# Mutations in a helical minibinder against a cyanobacterial SRPBCC protein

A tyrosine projects from a helix of the target, an SRPBCC domain-containing protein from Cyanobacteriota, offering both an aromatic face and a hydrogen-bonding hydroxyl. An arginine and a stretch of hydrophobic loops share the site, which a 70-residue minibinder covers with three helices.

Target sequence: MTLRQKLSLLSGWSTEILIDAPQQLVWERITDFERYSEWNPFMLEAHAQFKVGSTIRFLEDLKQFGQHWLTAKFLAIAPPNEFIWQGHVGAPFLFSVRHTFCLETVSDTVTRFIQKHENFGVLVPYLALRGVYLVSYQGYLAYNQALKERCSETDPHLWIDC

Starting binder: SLREEDFEIMRDVLKKAQKEFKKHPGSPKYAAFRDAFDKLYDRFKKLDPNDPGFDQILDDFFDLFFKFED

Co-folded model of the target and the binder:
């Protein structure tokens, strides 16, 4: 891994994917944290009280860097459009992450799913030089694809009732 | 070289982390982490970029950082 590759994700990244499902259905899938273990290859388990100020705990698979239980606090929840959480490892001034989940309607049957990752703290460059961010970014891409596949498992005729 | 660049990044990171610990005096949780951090930083200060001890510093710091909450 080159220094340029290590530094390209230093402050954070964004991903997006088009999902062939209505926004309300996609919202229901991304906020059903207890069922992440059925489909999510990046956040292998999650347990949350889905309320601003409350916490989520999730098991993140960072491949060669291991699987780690992480804790974050919900900063914002705007159904069915967006939620944001922020957590840290060690102490907030060492390394904190803000993770934004955003949905945008493209049509009645297509939703844009956006994830945004923001890094903060004095250890940000250290994790970059270890190559952690590339693996985490690939995890976001895997999350996106698995969500797309999960949403395609739902009978389209049920969308009218959502 | 890439190794020399990584070494300078780590030097800057450790220096900044030390400054932050001084700004956040102590809960007992941070005191234990700071003690381990200070020992690791003292080891780092004795190295040059080509010393295999640098690779050990990188691994030890990763373990300290991710396992501190355990």
């Amino acid at each position: 891994m080159t220094l340029r590759q290590k530094l390209s994700l230093l402050s954070g990244w964004s991903t997006e994917i088009l999902i062939d499902a209505p926004q309300q259905l996609v919202w229901e899938r991304i906020t059903d944290f207890e069922r992440y273990s059925e489909w999510n290859p990046f956040m292998l388990e999650a347990h949350a009280q889905f309320k601003v100020g409350s916490t989520i705990r999730f098991l993140e698979d960072l491949k060669q860097f291991g699987q780690h239980w992480l804790t974050a606090k919900f900063l914002a929840i705007a159904p069915p459009n967006e939620f944001i959480w922020q957590g840290h490892v060690g102490a907030p001034f060492l390394f904190s992450v803000r993770h934004t989940f955003c949905l945008e309607t493209v049509s009645d049957t297509v939703t844009r799913f956006i994830q945004k990752h923001e890094n903060f703290g004095v250890l940000v460059p250290y994790l970059a030089l270890r190559g952690v961010y590339l693996v985490s970014y690939q995890g976001y891409l895997a999350y996106n694809q698995a969500l797309k596949e999960r949403c395609s498992e739902t009978d389209p005729h049920l969308w009218i009732d959502c | 070289s890439l190794r020399e660049e990584d070494f300078e990044i780590m030097r800057d990171v450790l220096k900044k982390a030390q400054k932050e610990f001084k700004k956040h005096p102590g809960s007992p949780k941070y005191a234990a982490f700071r003690d381990a951090f200070d020992k690791l930083y003292d080891r780092f200060k004795k190295l040059d970029p080509n010393d295999p001890g640098f690779d050990q510093i990188l691994d030890d710091f990763f373990d300290l950082f991710f396992k501190f909450e355990d």

In the starting design, binder M10, V13, L58 and F61 surround this tyrosine, target Y126, while binder F21, Y30 and F33 cover the target loop from A91 to L94. All structures here are predicted, and every verdict on binding is computed from their interfaces, not measured.

## F66→V

Binder F66, in helix 3, rests against target H68 and V89. Carrying F66→V, the binder is predicted to attach far less firmly than the starting design, which remains the running best.

Valine keeps target H68 but loses V89, and helix 1 also sheds contacts. The short, branched side chain probably cannot span this patch.

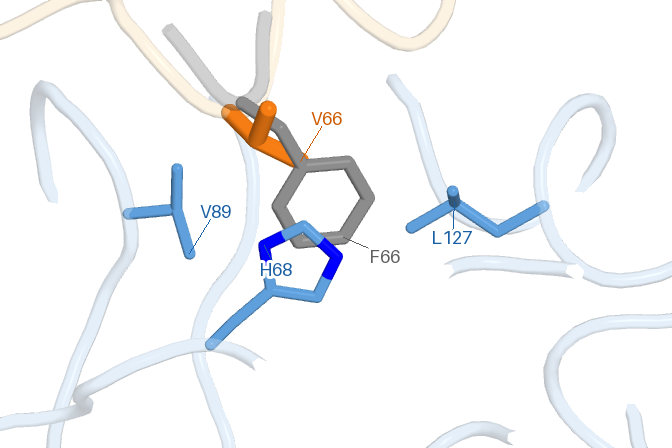
F66→V near target H68, V89 and L127, with the old side chain gray, the new one orange and target residues blue. Throughout, dashed lines are the polar contacts of just the one model drawn; some don't hold up in repeat predictions, and the text doesn't count them.

## L58→Y and F66→Y

Binder L58, in helix 3, lies against target Y126 and R130 and hydrogen-bonds to them through its backbone; F66 meets target H68 and V89. Changing both to tyrosine greatly weakens predicted binding, and the variant is dropped.

No reliable placement emerges, so contacts cannot explain the loss or assign it to either mutation.

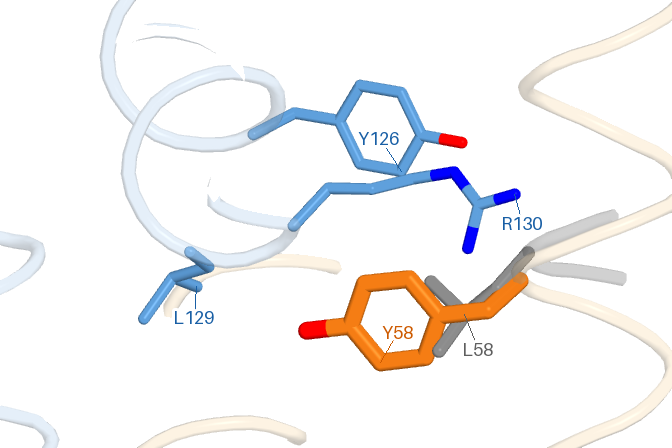
L58→Y beside target Y126, L129 and R130.

## H24→N and D38→S

Consider H24→N, in a binder loop touching target F93, together with D38→S, at a helix 2 position without steady target contact. The pair is predicted to hurt binding severely and is discarded.

The modelled complex is too uncertain to show why, or which mutation is responsible.

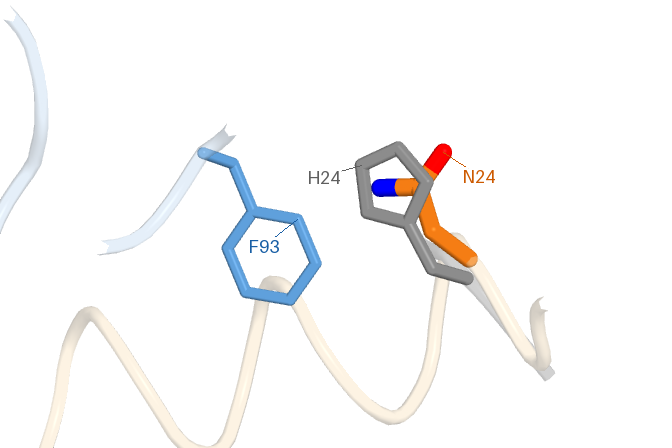
H24→N beside target F93.

## F66→M

Methionine replaces the binder ring that meets target H68 and V89. With F66→M, the model indicates a far poorer binder than the running best, still the starting design.

M66 keeps both partners, but binder F61 loses target L123, and binder F65 trades target V89 and F95 for Y126. In this sequence, the ring at 66 may help seat its aromatic neighbours.

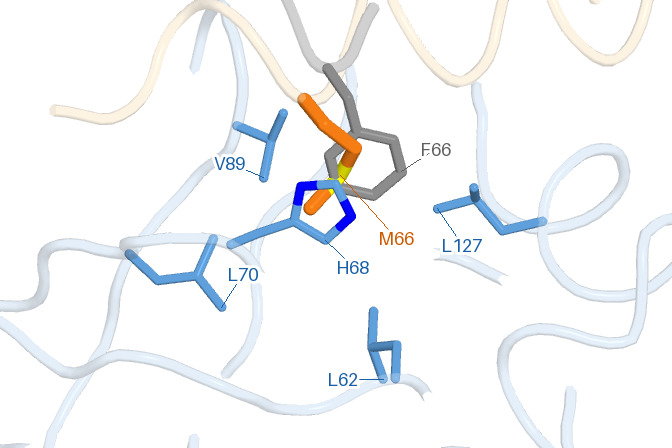
F66→M among target H68, L70, V89 and L127.

## F61→L

Binder F61, in helix 3, contacts target L123 and Y126. The computed effect of F61→L is favorable, and this variant becomes the running best.

Leucine retains target Y126 and releases L123, while binder M10 gains target L129. A smaller hydrophobic side chain may let the surrounding helices settle more comfortably against the target.

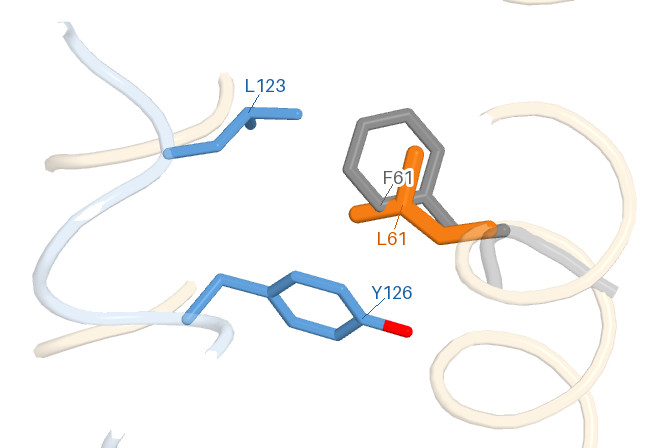
F61→L beside target L123 and Y126.

## H24→Q and L58→Y

Binder H24 touches target F93, and binder L58 leans on target Y126. Carrying H24→Q and L58→Y, the binder is expected to attach less firmly, so neither is kept.

Q24 still reaches target F93. Y58 preserves the backbone hydrogen bonds but lies against target R130 instead of Y126, and binder M10 loses target L129. Tyrosine may fit poorly at 58, although no variant tests it alone.

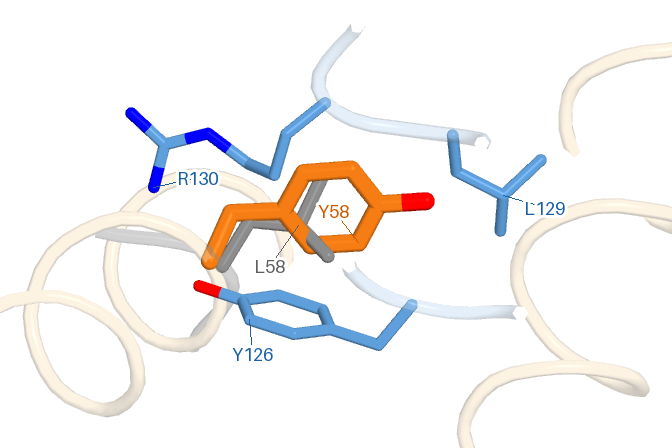
L58→Y with target Y126, L129 and R130.

## F65→M and E69→N

Binder F65, in helix 3, sits among target V89, F95, L123 and L127, while binder E69, near the chain's end, only grazes target W69, L70, V89 and G90. Together, F65→M and E69→N improve predicted binding and join F61→L in the running best.

M65 keeps the ring's partners and adds target Y126. N69 contacts target V89 and hydrogen-bonds to the backbone of G90. A flexible chain may suit the hydrophobic hollow, and a neutral amide the exposed backbone, but their contributions cannot be separated.

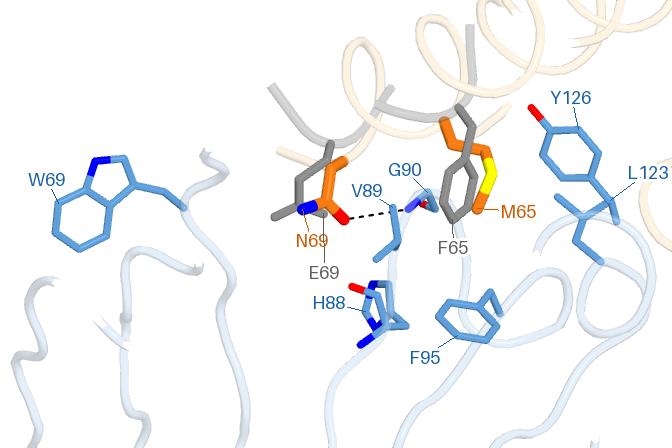
F65→M and E69→N with target V89, G90, F95, L123 and Y126.

## L2→E

Binder L2, at the start of helix 1, touches target T2. Replacing it with glutamate leaves predicted binding about the same, and the running best stands.

E2 contacts target L3 and hydrogen-bonds to its backbone, apparently exchanging one peripheral interaction for another of similar worth.

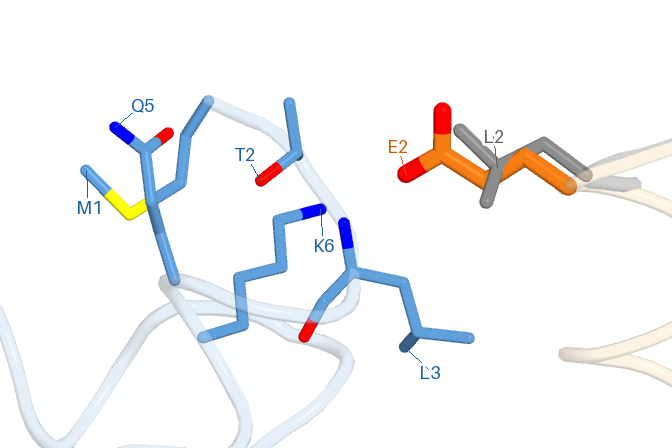
L2→E near target T2, L3 and K6.

## D6→E

Binder D6, in helix 1, lies against target L129. With D6→E, the binder is predicted to be on par with the running best, and aspartate stays.

The longer side chain keeps target L129 and forms a salt bridge with K6, while binder L58 loses L129. These changes may cancel, or the bridge may be worth little in competition with water.

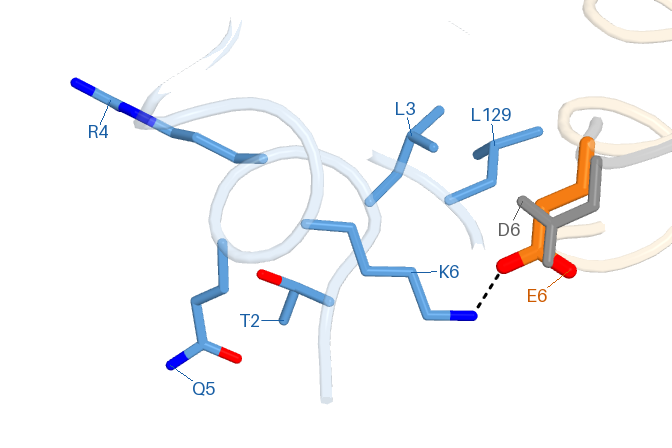
D6→E near target K6 and L129.

## H24→N and F33→M

Binder H24 meets target F93, and binder F33, in helix 2, covers target G90 and L94. The computed effect of H24→N with F33→M is roughly neutral, and neither is adopted.

N24 scarcely reaches target F93 and M33 keeps only G90, but binder F37 picks up target L94 and L123. This neighbouring ring may compensate for the lost hydrophobic contact.

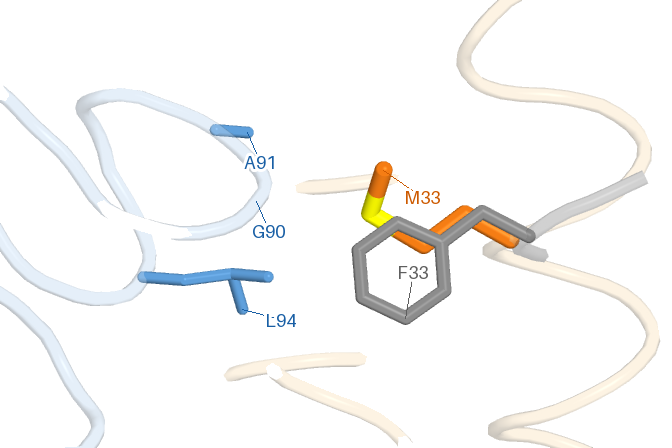
F33→M beside target G90, A91 and L94.

## Y41→R

Binder Y41, in helix 2, has no consistent contact with the target. Carrying Y41→R, the binder is expected to attach about as firmly, leaving the running best unchanged.

Arginine also finds no partner, which probably explains the indifference, although binder V13 regains target Y126.

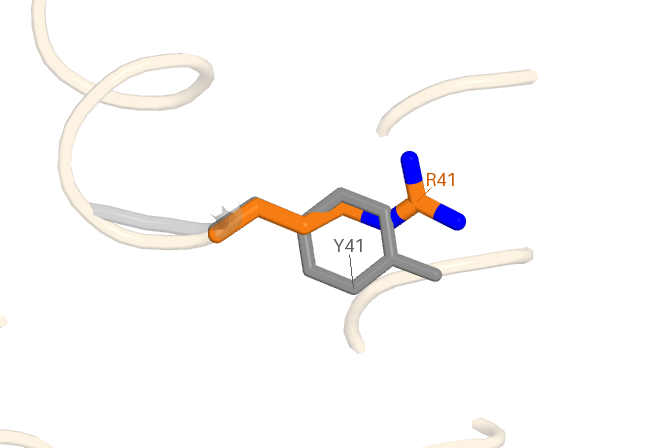
Y41→R, with no target residue close enough to be drawn.

## I9→S and L61→M

Binder I9, in helix 1, contacts target L129, and binder L61 contacts target Y126. I9→S with L61→M weakens predicted binding and is set aside.

S9 loses target L129 and only brushes P125, whereas M61 keeps target Y126 and adds L123. Lost hydrophobic cover at 9 may be the cost, or leucine may simply fit better at 61; the pair does not distinguish these explanations.

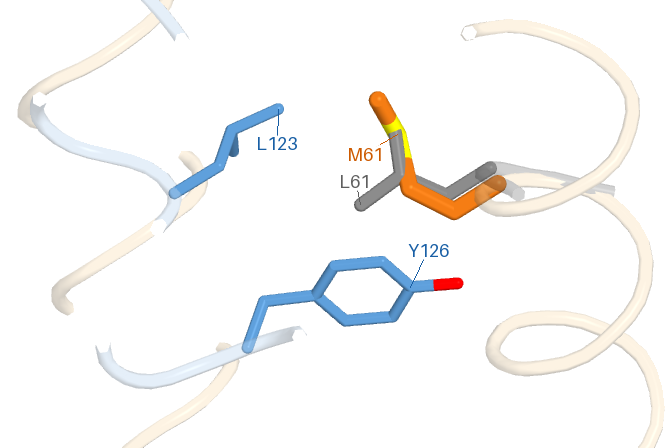
L61→M beside target L123 and Y126.

## E20→A

Consider E20→A, which shortens a helix 1 side chain lying against target F93 and V122. It makes little difference to modelled binding and is not retained.

Alanine still touches target F93, suggesting that neither the charge nor the contact with V122 contributes much.

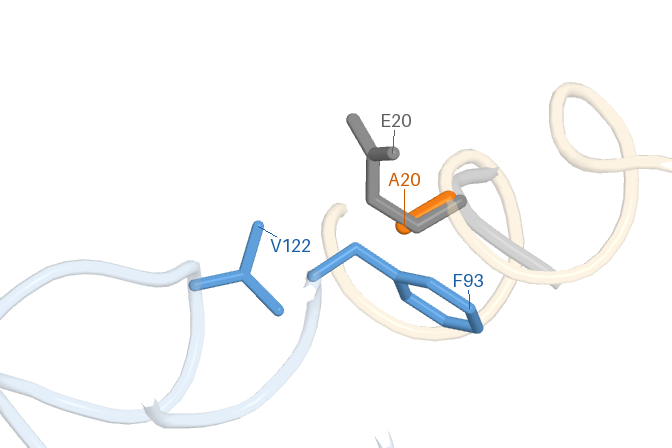
E20→A beside target F93 and V122.

## F66→M alongside L61, M65 and N69

Binder F66 still meets target H68 and V89, but its neighbours have changed. With F66→M, the binder is now predicted to be on par with the running best, which keeps phenylalanine.

M66 holds both contacts, and binder N69 gains a hydrogen bond to the backbone of target W69. The losses seen earlier at binder positions 61 and 65 do not recur, so the new neighbours may depend less on the ring.

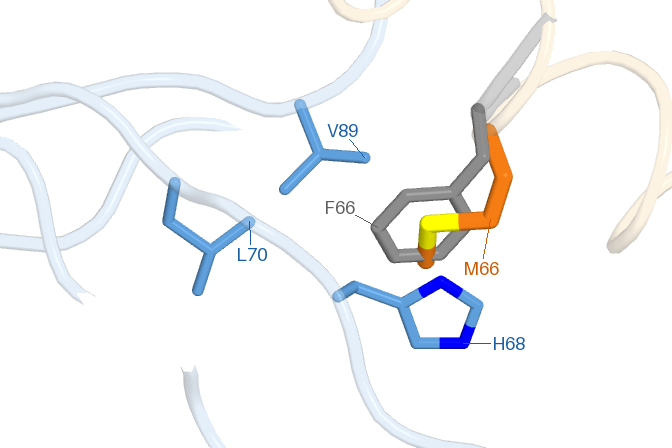
F66→M beside target H68, L70 and V89.

## D6→S

Serine replaces binder D6, which adjoins target L129. The computed effect is negligible, and the running best stands.

S6 keeps that contact, although binder L58 loses its own with L129. Since aspartate, glutamate and serine fare alike, charge seems unimportant here.

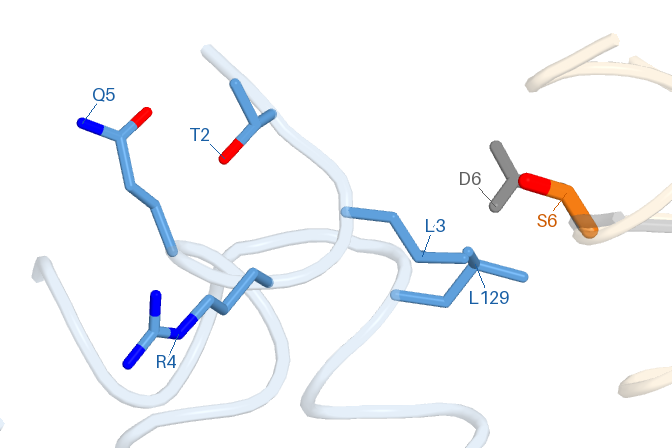
D6→S near target L3, R4 and L129.

## D59→Y

Binder D59, in helix 3, forms a salt bridge with target R130. Carrying D59→Y, the binder is predicted to attach far less firmly, and the variant is rejected.

Tyrosine makes no lasting target contact. Binder D6 now engages target R130 and Y126, while helix 1 loses contacts with target V122, P125 and L129. Removing the arginine's charged partner plausibly shifts the binder on the site.

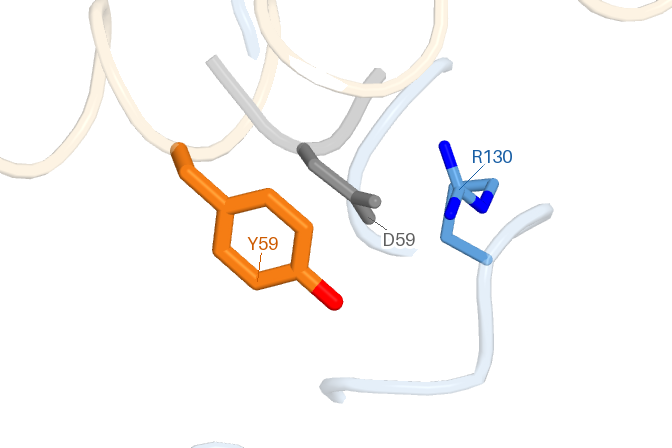
D59→Y beside target R130.

## L2→E and I57→V

Binder L2 touches target T2, while binder I57, in helix 3, has no stable target contact. L2→E with I57→V has no appreciable effect on predicted binding, and neither is carried forward.

E2 forms a salt bridge with target K6, and V57 stays clear of the interface. As with D6→E, pairing with this lysine appears to bring little.

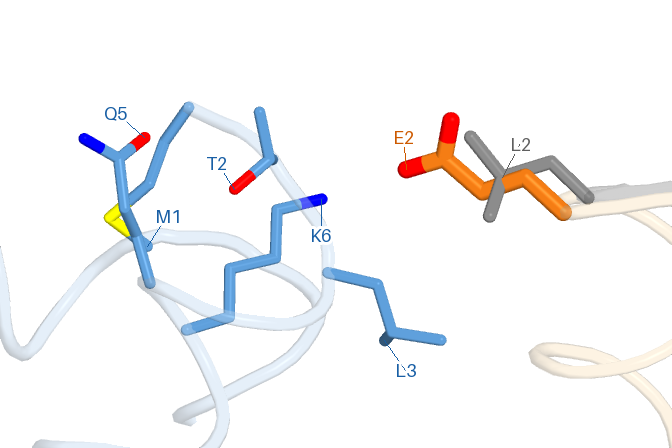
L2→E with target T2, L3 and K6.

## The design with F61→L, F65→M and E69→N

The best design overall carries these three mutations. It is predicted to bind far better than the start, with a confidently modelled interface.

Final binder: SLREEDFEIMRDVLKKAQKEFKKHPGSPKYAAFRDAFDKLYDRFKKLDPNDPGFDQILDDLFDLMFKFND

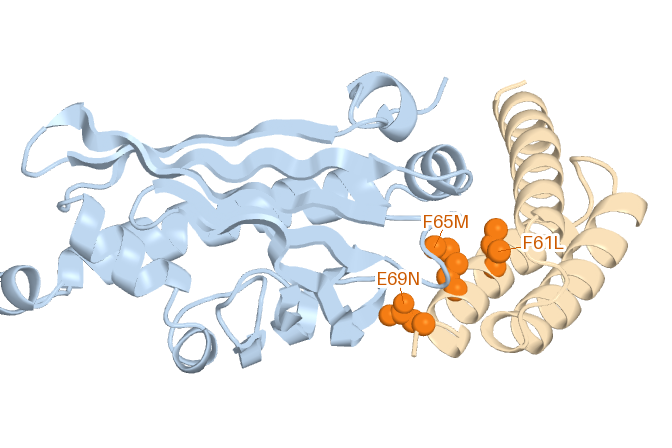
The final complex, with the target pale blue, the binder pale orange and the side chains that differ from the start as orange spheres.

The predictions favor a hydrophobic face on helix 3, flanked by polar anchors. Binder L58 and L61 cover target Y126, which also hydrogen-bonds to the backbone of binder L58 and F62, and an acidic residue at 59 pairs with target R130. Flexible M65 and the amide of N69 are favored as a pair, the first among target V89, F95, L123 and L127 and the second at the backbone of G90. Position 66 calls for a hydrophobic side chain long enough to reach target V89: phenylalanine, or methionine once binder L61, M65 and N69 are present.

Binder I9, M10 and V13 extend the nonpolar cover along the target helix, and binder F21, Y30 and F33 cover the loop around target F93. Binder positions 2, 6, 20 and 41 tolerate the changes tried, and salt bridges to target K6 offer no predicted gain. The predictions argue against valine at 66 and against replacing the acid at 59 with tyrosine. Less certainly, because they appear only in double mutants, tyrosine at 58 or 66 and serine at 9 or 38 are also best avoided.